# Shaping a Minibinder Interface for the UPF0102 Protein RUM_08570

A site built from a helix, strands and loops poses several chemical problems at once. Its nonpolar side chains offer surface to bury, but its charged groups and exposed backbone need new partners wherever water is displaced. The UPF0102 protein RUM_08570, from Bacillota, presented such a site to a 70-residue helical minibinder.

Target sequence: MTIGKLGEIAVREYLVQQGCFVVQCNYHAAGGHHEEIDIIACDGKHLIFTEVKSRKEGAMVAAQLALTPQKRRRVLLCAQRFLMNHTSFACYQPRFDVACVTFRGRQVVGLEYYPNAFSLYDTAL

Starting binder sequence: GRRERLLRDAERKLRRYKRLMAEFFEKFKKENGMPLSELNAESPEAKRAHEEVTRAFREFHAAERRFLAA

The two are predicted to dock like this:
């Protein structure tokens, strides 16, 4: 099991501990080029789209810097597709978060969670 | 074999979790954006339902880990 999958599992537990429901995992929008949303959660006010970044201890990548503008746009489009296909969530405010999980081997040694890491306004290139 | 049984168990628990979550939204959340913490504070029934959904998630999560370790 990769640290990518382990990181997603850790962040799902973190979100549940924060009082969220995990609505969907690994959502794929249909199409030739697809983008995946790692976790979709709901806290009762927001529909939260979380990108999970797993890294080994000592790596020099800031979680917010791990998403290029192109990646952010793809995530926002994928989230739009989810909302179009699940209209029951239309009343919740979309929020785009990033989580960075740090591993020593297969053990989680850190989890940094960044609410509101980017917004729908970032769809403008 | 054992790996297939673990997968089916995890899938069953995921379906139960999704069903309970959908029932929660239908009963308690269909009309507003109140944070779950506020809803739970105002409604003991909603708090108990939320706790049941969370328990179902944790059962799914444990089953998934057993499958992934197999």

All structures and binding effects described here were computed rather than measured, so they remain predictions, however reasonable they appear.

In the starting model, the binder's first helix lay against target strand residues Phe21, Val22 and Val23. The following loop and second helix met the target loop from Asp43 to Lys45, while the third helix ran from target Phe21 along the target helix bearing Ile9, Arg12, Glu13 and Val16. Each round made replacements in the best binder so far, called the reference, and was judged against it.

## The binder loop

Round 1 tested Lys29Asp, and predicted binding was reduced. In the binder loop, Lys29 had rested against target Gly44 and formed a hydrogen bond to its backbone. Aspartate is shorter and, when charged, cannot donate such a bond, which may explain the loss. The variant could not be placed reliably on the target, and the starting design remained the reference.

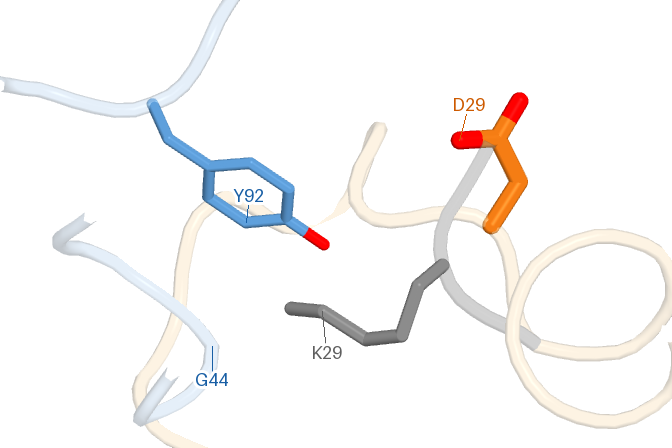
Lys29Asp is shown near target Gly44 and Tyr92, with the old side chain gray, the new one orange and target residues blue. Each close-up shows one of several predicted models, with close polar atoms joined by dashes; only those that persist from model to model count as bonds in the text.

In round 2, Glu31Phe and Asn32Ala were made together in the same loop, and the modelled interface improved greatly. Binder position 31 made no lasting contact before or after. Asn32 had only grazed target Gly44, whereas Ala32 packed against target Tyr92. The backbones of binder Gly33 and Met34 also gained hydrogen bonds to the backbone of target Gly44, and binder His50 gained one to the backbone of target Gly19. The loop appeared to have settled into a better fit, although neither replacement could be credited alone. Both were carried forward.

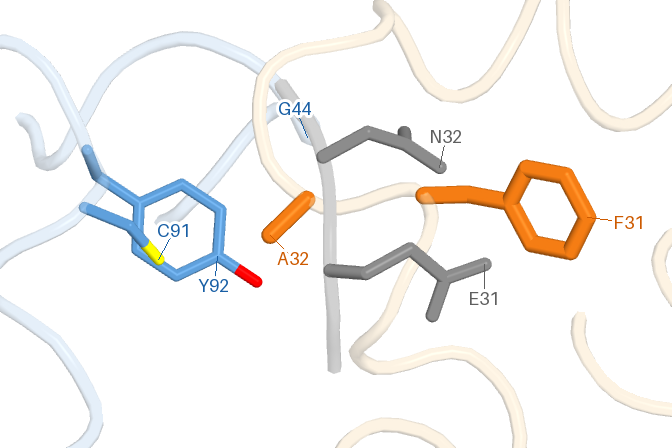
Asn32Ala and Glu31Phe are shown with target Gly44, Cys91 and Tyr92.

## The face of the target helix

Round 3 paired Glu42Arg with His61Ser, and predicted affinity was higher. Neither residue at position 42, in the binder's second helix, engaged the target steadily. In the third helix, His61 had packed against target Ile9, while Ser61 instead formed a hydrogen bond to target Glu13. A small hydroxyl group suits a carboxylate neighbour, though the charge reversal at position 42 might also have contributed from a distance. This variant became the reference.

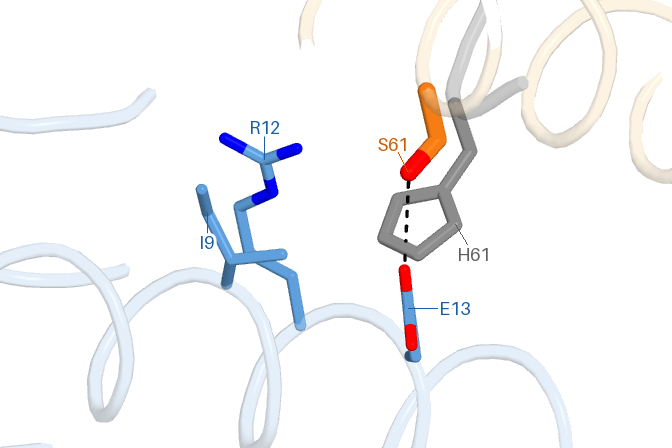
His61Ser is shown beside target Ile9, Arg12 and Glu13.

Phe57Tyr, in round 4, left predicted binding essentially unchanged. From the binder's third helix, Phe57 had lain against target Arg12, Val16 and Val22. Tyrosine kept the valine contacts and formed a hydrogen bond to Arg12 in place of packing there. The exchange appeared to be an even one, and phenylalanine was retained.

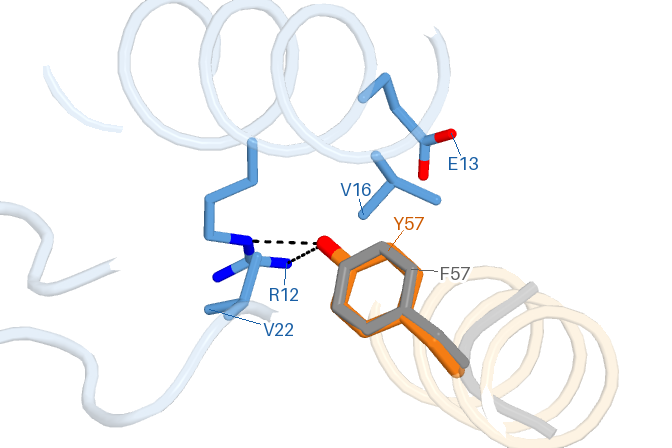
Phe57Tyr is shown among target Arg12, Glu13, Val16 and Val22.

## The target strands and their surroundings

With Phe25Val and Met34Asn in round 5, the modelled interface deteriorated. Phe25, in the binder's first helix, had reached target Phe21, Cys42, Phe89 and Tyr92, but valine reached only Phe21. In the loop, Asn34 preserved the backbone hydrogen bond to target Gly44. Binder Pro35 and His50 lost their contacts, and gains farther along the third helix did not compensate. Removal of the broad aromatic ring was the likelier cause, though it was not tested alone. Neither replacement was kept.

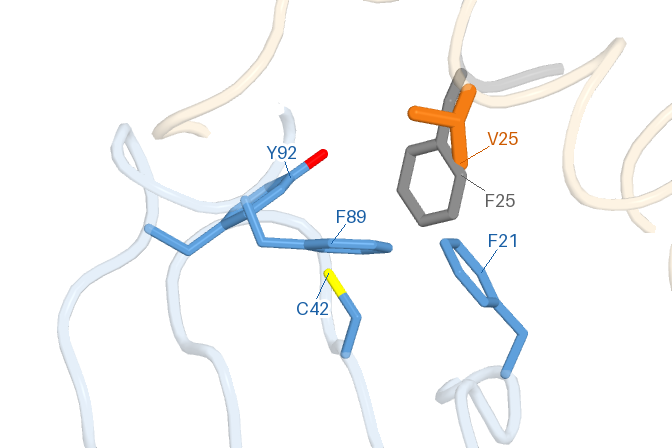
Phe25Val is shown with target Phe21, Cys42, Phe89 and Tyr92.

Round 6 combined Tyr17Phe and His50Trp, and predicted affinity was far lower. The first replacement removed the hydroxyl through which the binder's first helix had bonded to the backbone of target Val22. The second enlarged a third-helix residue that had fitted against target Gly19 and Phe21 while bonding to the Gly19 backbone. Lost hydrogen bonds or crowding could have been responsible, but no dependable complex was available to distinguish them. The reference stood.

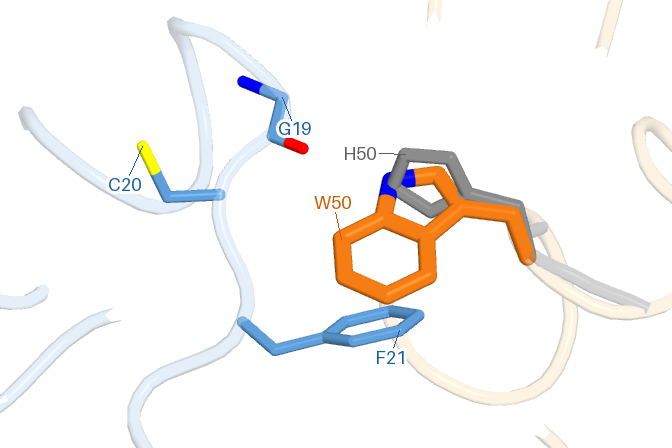
His50Trp is overlaid on the earlier design's pose, near target Gly19, Cys20 and Phe21.

Round 7 introduced Phe57Asp, which was predicted to be very harmful and was discarded. The binder's position on the target became uncertain. Unlike tyrosine, aspartate offered no ring to cover target Val16 and Val22, and it would have put a charge beside these nonpolar groups. Any attraction to target Arg12 was apparently too little to repay that cost.

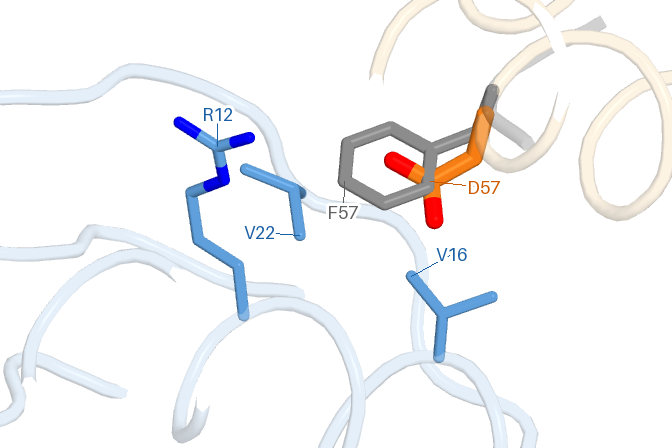
Phe57Asp is overlaid on the earlier design's pose, with target Arg12, Val16 and Val22.

The variant of round 8, Met21Phe, underperformed in silico. This first-helix methionine had packed against target Phe21 and Val23. The new ring kept those neighbours and added target Phe89, while binder Ser61 gained a hydrogen bond to target Arg12. The contacts therefore did not explain the result. A flexible chain may simply have fitted better than a rigid ring, and methionine stayed.

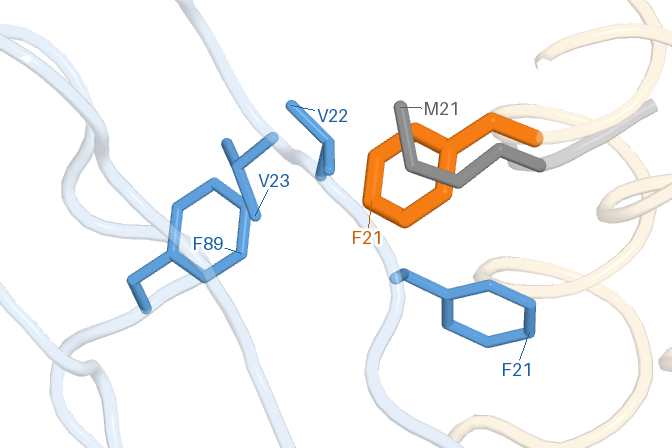
The binder's Met21Phe is shown against target Phe21, Val22, Val23 and Phe89.

Round 9 made Leu36Phe in the second helix, and predicted binding was improved. Leucine had packed against target Phe21, Asp43 and Gly44, with a hydrogen bond between its backbone and that of Asp43. Phenylalanine preserved all of this and also reached target Cys42. The larger side chain probably filled available space without disturbing the backbone pairing. It was carried into the new reference.

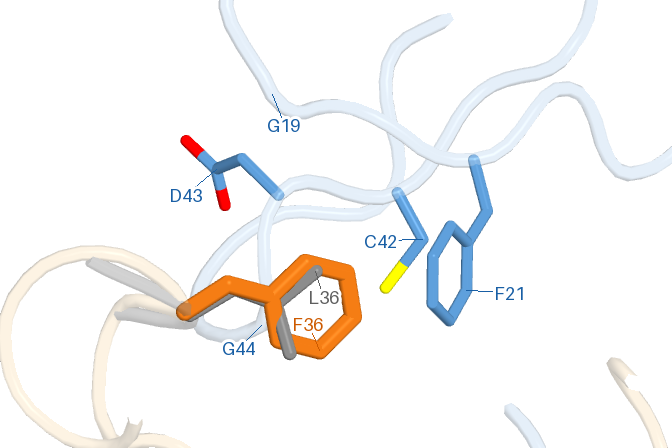
Leu36Phe is shown with target Gly19, Phe21, Cys42, Asp43 and Gly44.

## The loop and the adjoining first helix

Ala32Ile, the replacement in round 10, was predicted to be harmless but offered no advantage. Isoleucine extended the loop's packing from target Tyr92 to Cys91, while binder Met34 lost its backbone hydrogen bond to target Gly44. The gain and loss may have cancelled, and alanine was retained.

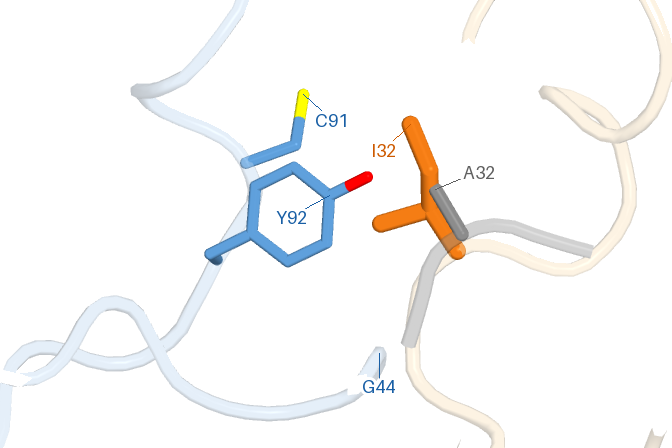
Ala32Ile is shown near target Gly44, Cys91 and Tyr92.

Round 11 joined Lys30Glu in the loop with Phe67Tyr in the third helix, and predicted affinity stayed about level. Neither position had a persistent target contact before or after, which probably explained why even a charge reversal mattered little. The pair was not adopted.

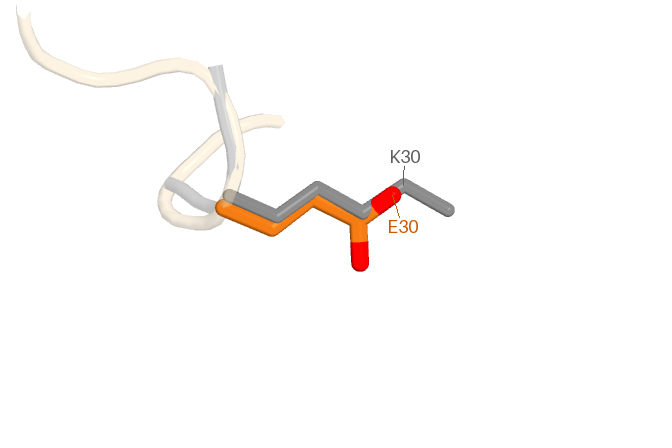
Lys30Glu is shown with no target residue close enough to be drawn.

In round 12, Phe24Ser made no appreciable difference to predicted binding. The first-helix ring had packed against target Phe21, which serine scarcely reached, and neighbouring binder Phe25 picked up a contact with target Val23. Other binder residues already surrounded target Phe21, perhaps making this ring dispensable. The reference was unchanged.

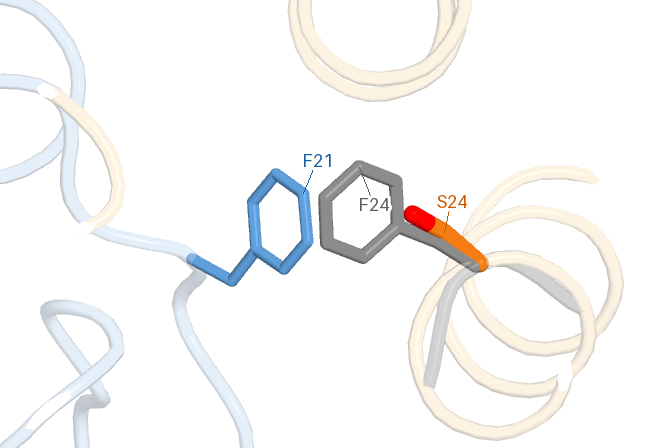
Phe24Ser is shown beside target Phe21.

## Along the first and third helices

The Arg65Met variant of round 13 performed about as well as the reference in silico. Near the end of the third helix, a salt bridge to target Glu13 gave way to packing against target Met1 and Ile9, and binder Ser61 gained a hydrogen bond to target Arg12. This mixed surface seemed to accept either a charged or a nonpolar partner. Arginine was kept.

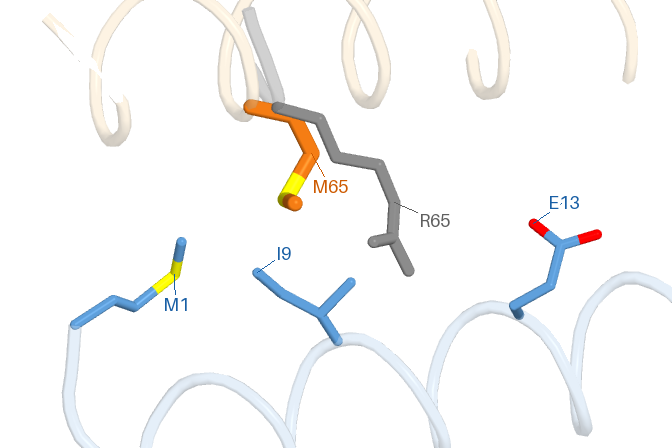
Arg65Met is shown with target Met1, Ile9 and Glu13.

Round 14 brought Tyr17His together with Leu68Pro, and predicted binding was about the same. Histidine lost the hydrogen bond to the backbone of target Val22 and only brushed that residue, while proline, near the binder's end, gave up contact with target Met1. Elsewhere, binder Lys18 bonded to target Gln24, binder Arg58 took over from Arg65 in bridging to target Glu13, and binder Ser61 switched from target Glu13 to Arg12. These shifts may have compensated, but the pair was not kept. The tolerated loss of the tyrosine's bond suggested, without proving, that His50Trp had been the greater problem in round 6.

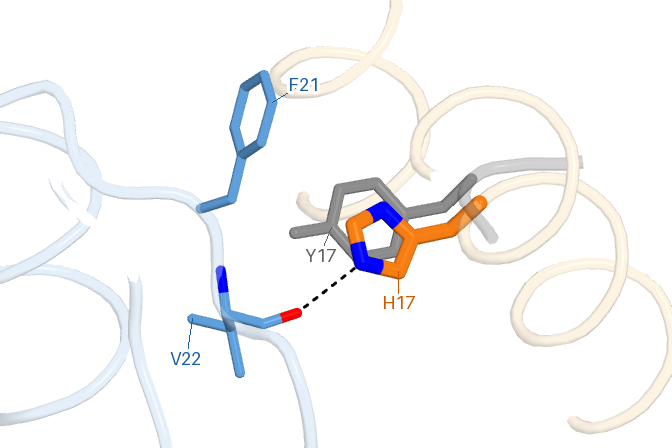
Tyr17His is shown next to target Phe21 and Val22.

Phe60Trp and Leu68Ala, both in the third helix, were predicted to be neutral together in round 15. Tryptophan packed against target Arg12, which phenylalanine had hardly touched, and alanine still reached target Met1. Binder Phe57 and Arg65 added packing on the target helix, but binder Phe25 lost target Tyr92. Contact seemed to have been redistributed without net benefit, and the reference stood.

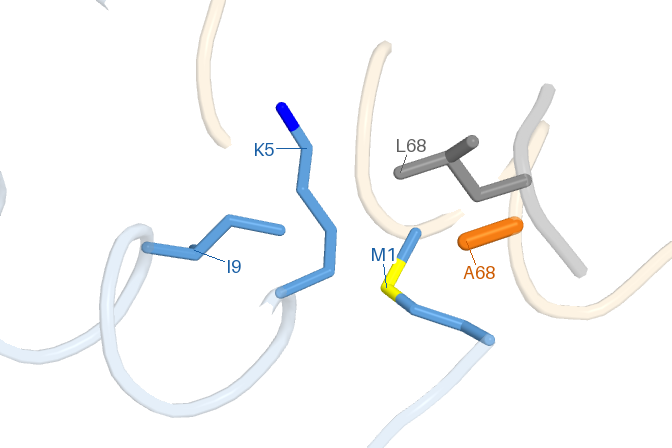
Leu68Ala is shown with target Met1, Lys5 and Ile9.

After Phe24Val and Phe60Leu in round 16, the modelled interface neither improved nor deteriorated noticeably. Valine maintained packing against target Phe21, while leucine lost the marginal contact with target Arg12. Binder Phe25 gained target Val23, and binder Phe57 and Ser61 packed against target Glu13. Neither of the removed rings appeared essential, though the variant was not adopted.

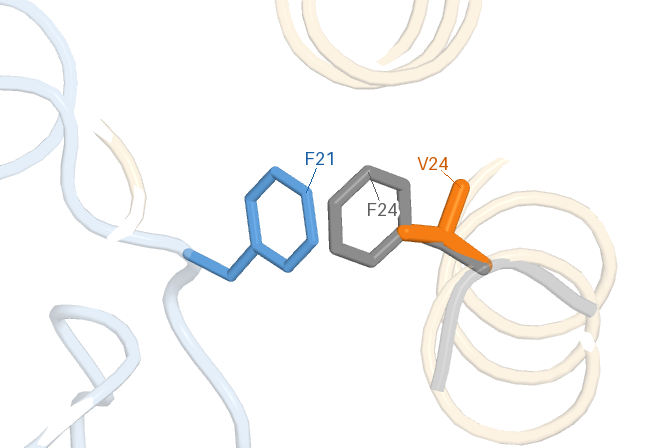
Phe24Val is shown against target Phe21.

Round 17 tested Phe24Tyr, and predicted affinity remained similar. Tyrosine met target Phe21 as phenylalanine had, and its hydroxyl found no target partner. Small polar, branched and aromatic side chains had now all been tolerated at binder position 24, so its identity seemed to matter little. Phenylalanine remained.

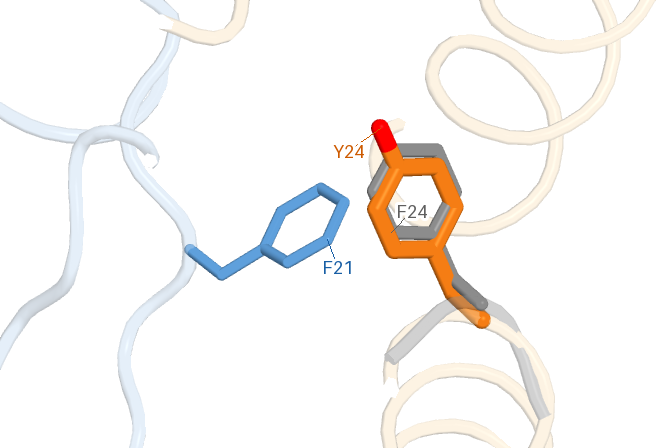
Phe24Tyr is shown alongside target Phe21.

In round 18, Phe57His and Leu68Phe together roughly matched the reference in silico and were not carried forward. Histidine packed against target Arg12 and Val16 and formed a hydrogen bond to Arg12, but lost target Val22. Binder Phe68 extended from target Met1 to Lys5 and Ile9, and binder Ser61 added contacts with target Arg12 and Glu13. Taken with the tyrosine and aspartate variants, this suggested that position 57 favored a ring, although the other gains could have masked a cost of histidine.

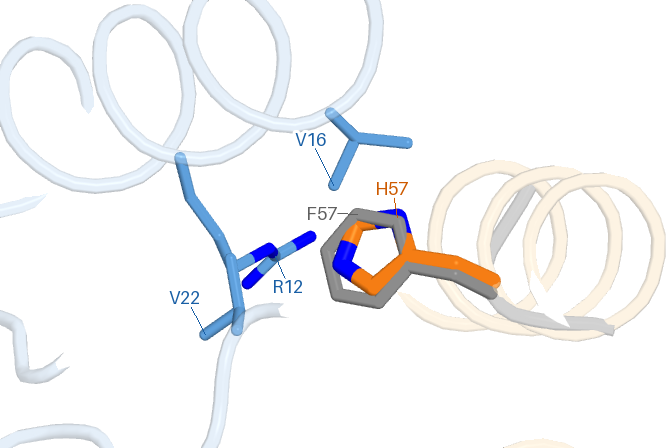
Phe57His is shown among target Arg12, Val16 and Val22.

Round 19 combined Phe25Pro with Val53Arg, and predicted binding was sharply reduced. Binder Phe25 had covered target Phe21, Cys42, Phe89 and Tyr92, and Val53 had met target Phe21 from the third helix. The variant had no trustworthy bound arrangement. Proline removed the ring and may have distorted the first helix, while arginine brought bulk and charge to a nonpolar contact. Either could have been responsible, and both were discarded.

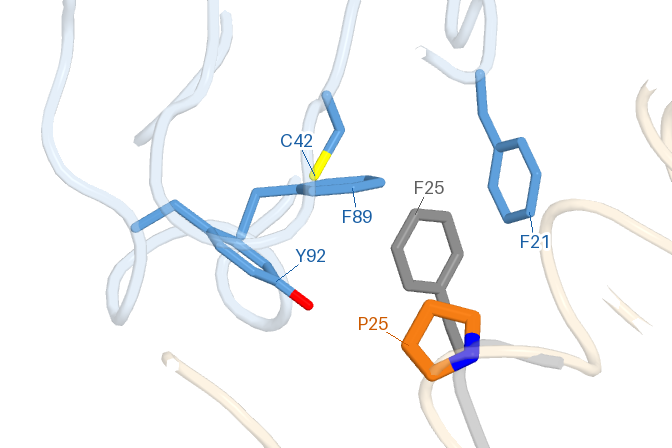
Phe25Pro is overlaid on the earlier design's pose, with target Phe21, Cys42, Phe89 and Tyr92.

## The whole interface

The best design was the reference established in round 9. It carried Glu31Phe, Asn32Ala, Leu36Phe, Glu42Arg and His61Ser, far outperformed the starting design in silico, and had a confidently predicted interface.

Final binder sequence: GRRERLLRDAERKLRRYKRLMAEFFEKFKKFAGMPFSELNARSPEAKRAHEEVTRAFREFSAAERRFLAA

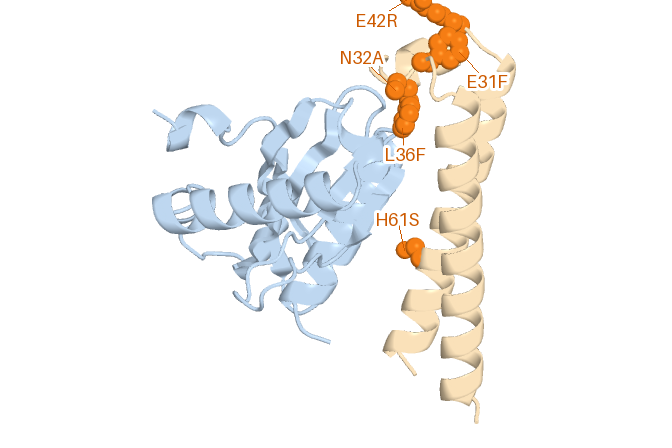
The final complex is shown with the target pale blue, the binder pale orange and side chains that differ from the start as orange spheres.

The predictions favored a nonpolar cluster around target Phe21 and Cys42, with phenylalanine at binder positions 25 and 36 and methionine at 21. Val53 and His50 completed the cluster, although each was varied only as part of a pair. Beside it, the favored binder paired the backbone of residues 33, 34 and 36 with that of target Asp43 and Gly44, and set alanine or isoleucine at position 32 against target Tyr92. Along the target helix, the models preferred a ring at binder position 57 over target Val16, and the best design offered Ser61, Glu64 and Arg65 to target Arg12 and Glu13.

Binder positions 24, 60, 65 and 68 accepted varied side chains with little predicted effect. The replacements to avoid, by these predictions, were aspartate at 29 or 57, phenylalanine at 21, and the combinations that removed the ring at 25, put tryptophan at 50 or put arginine at 53.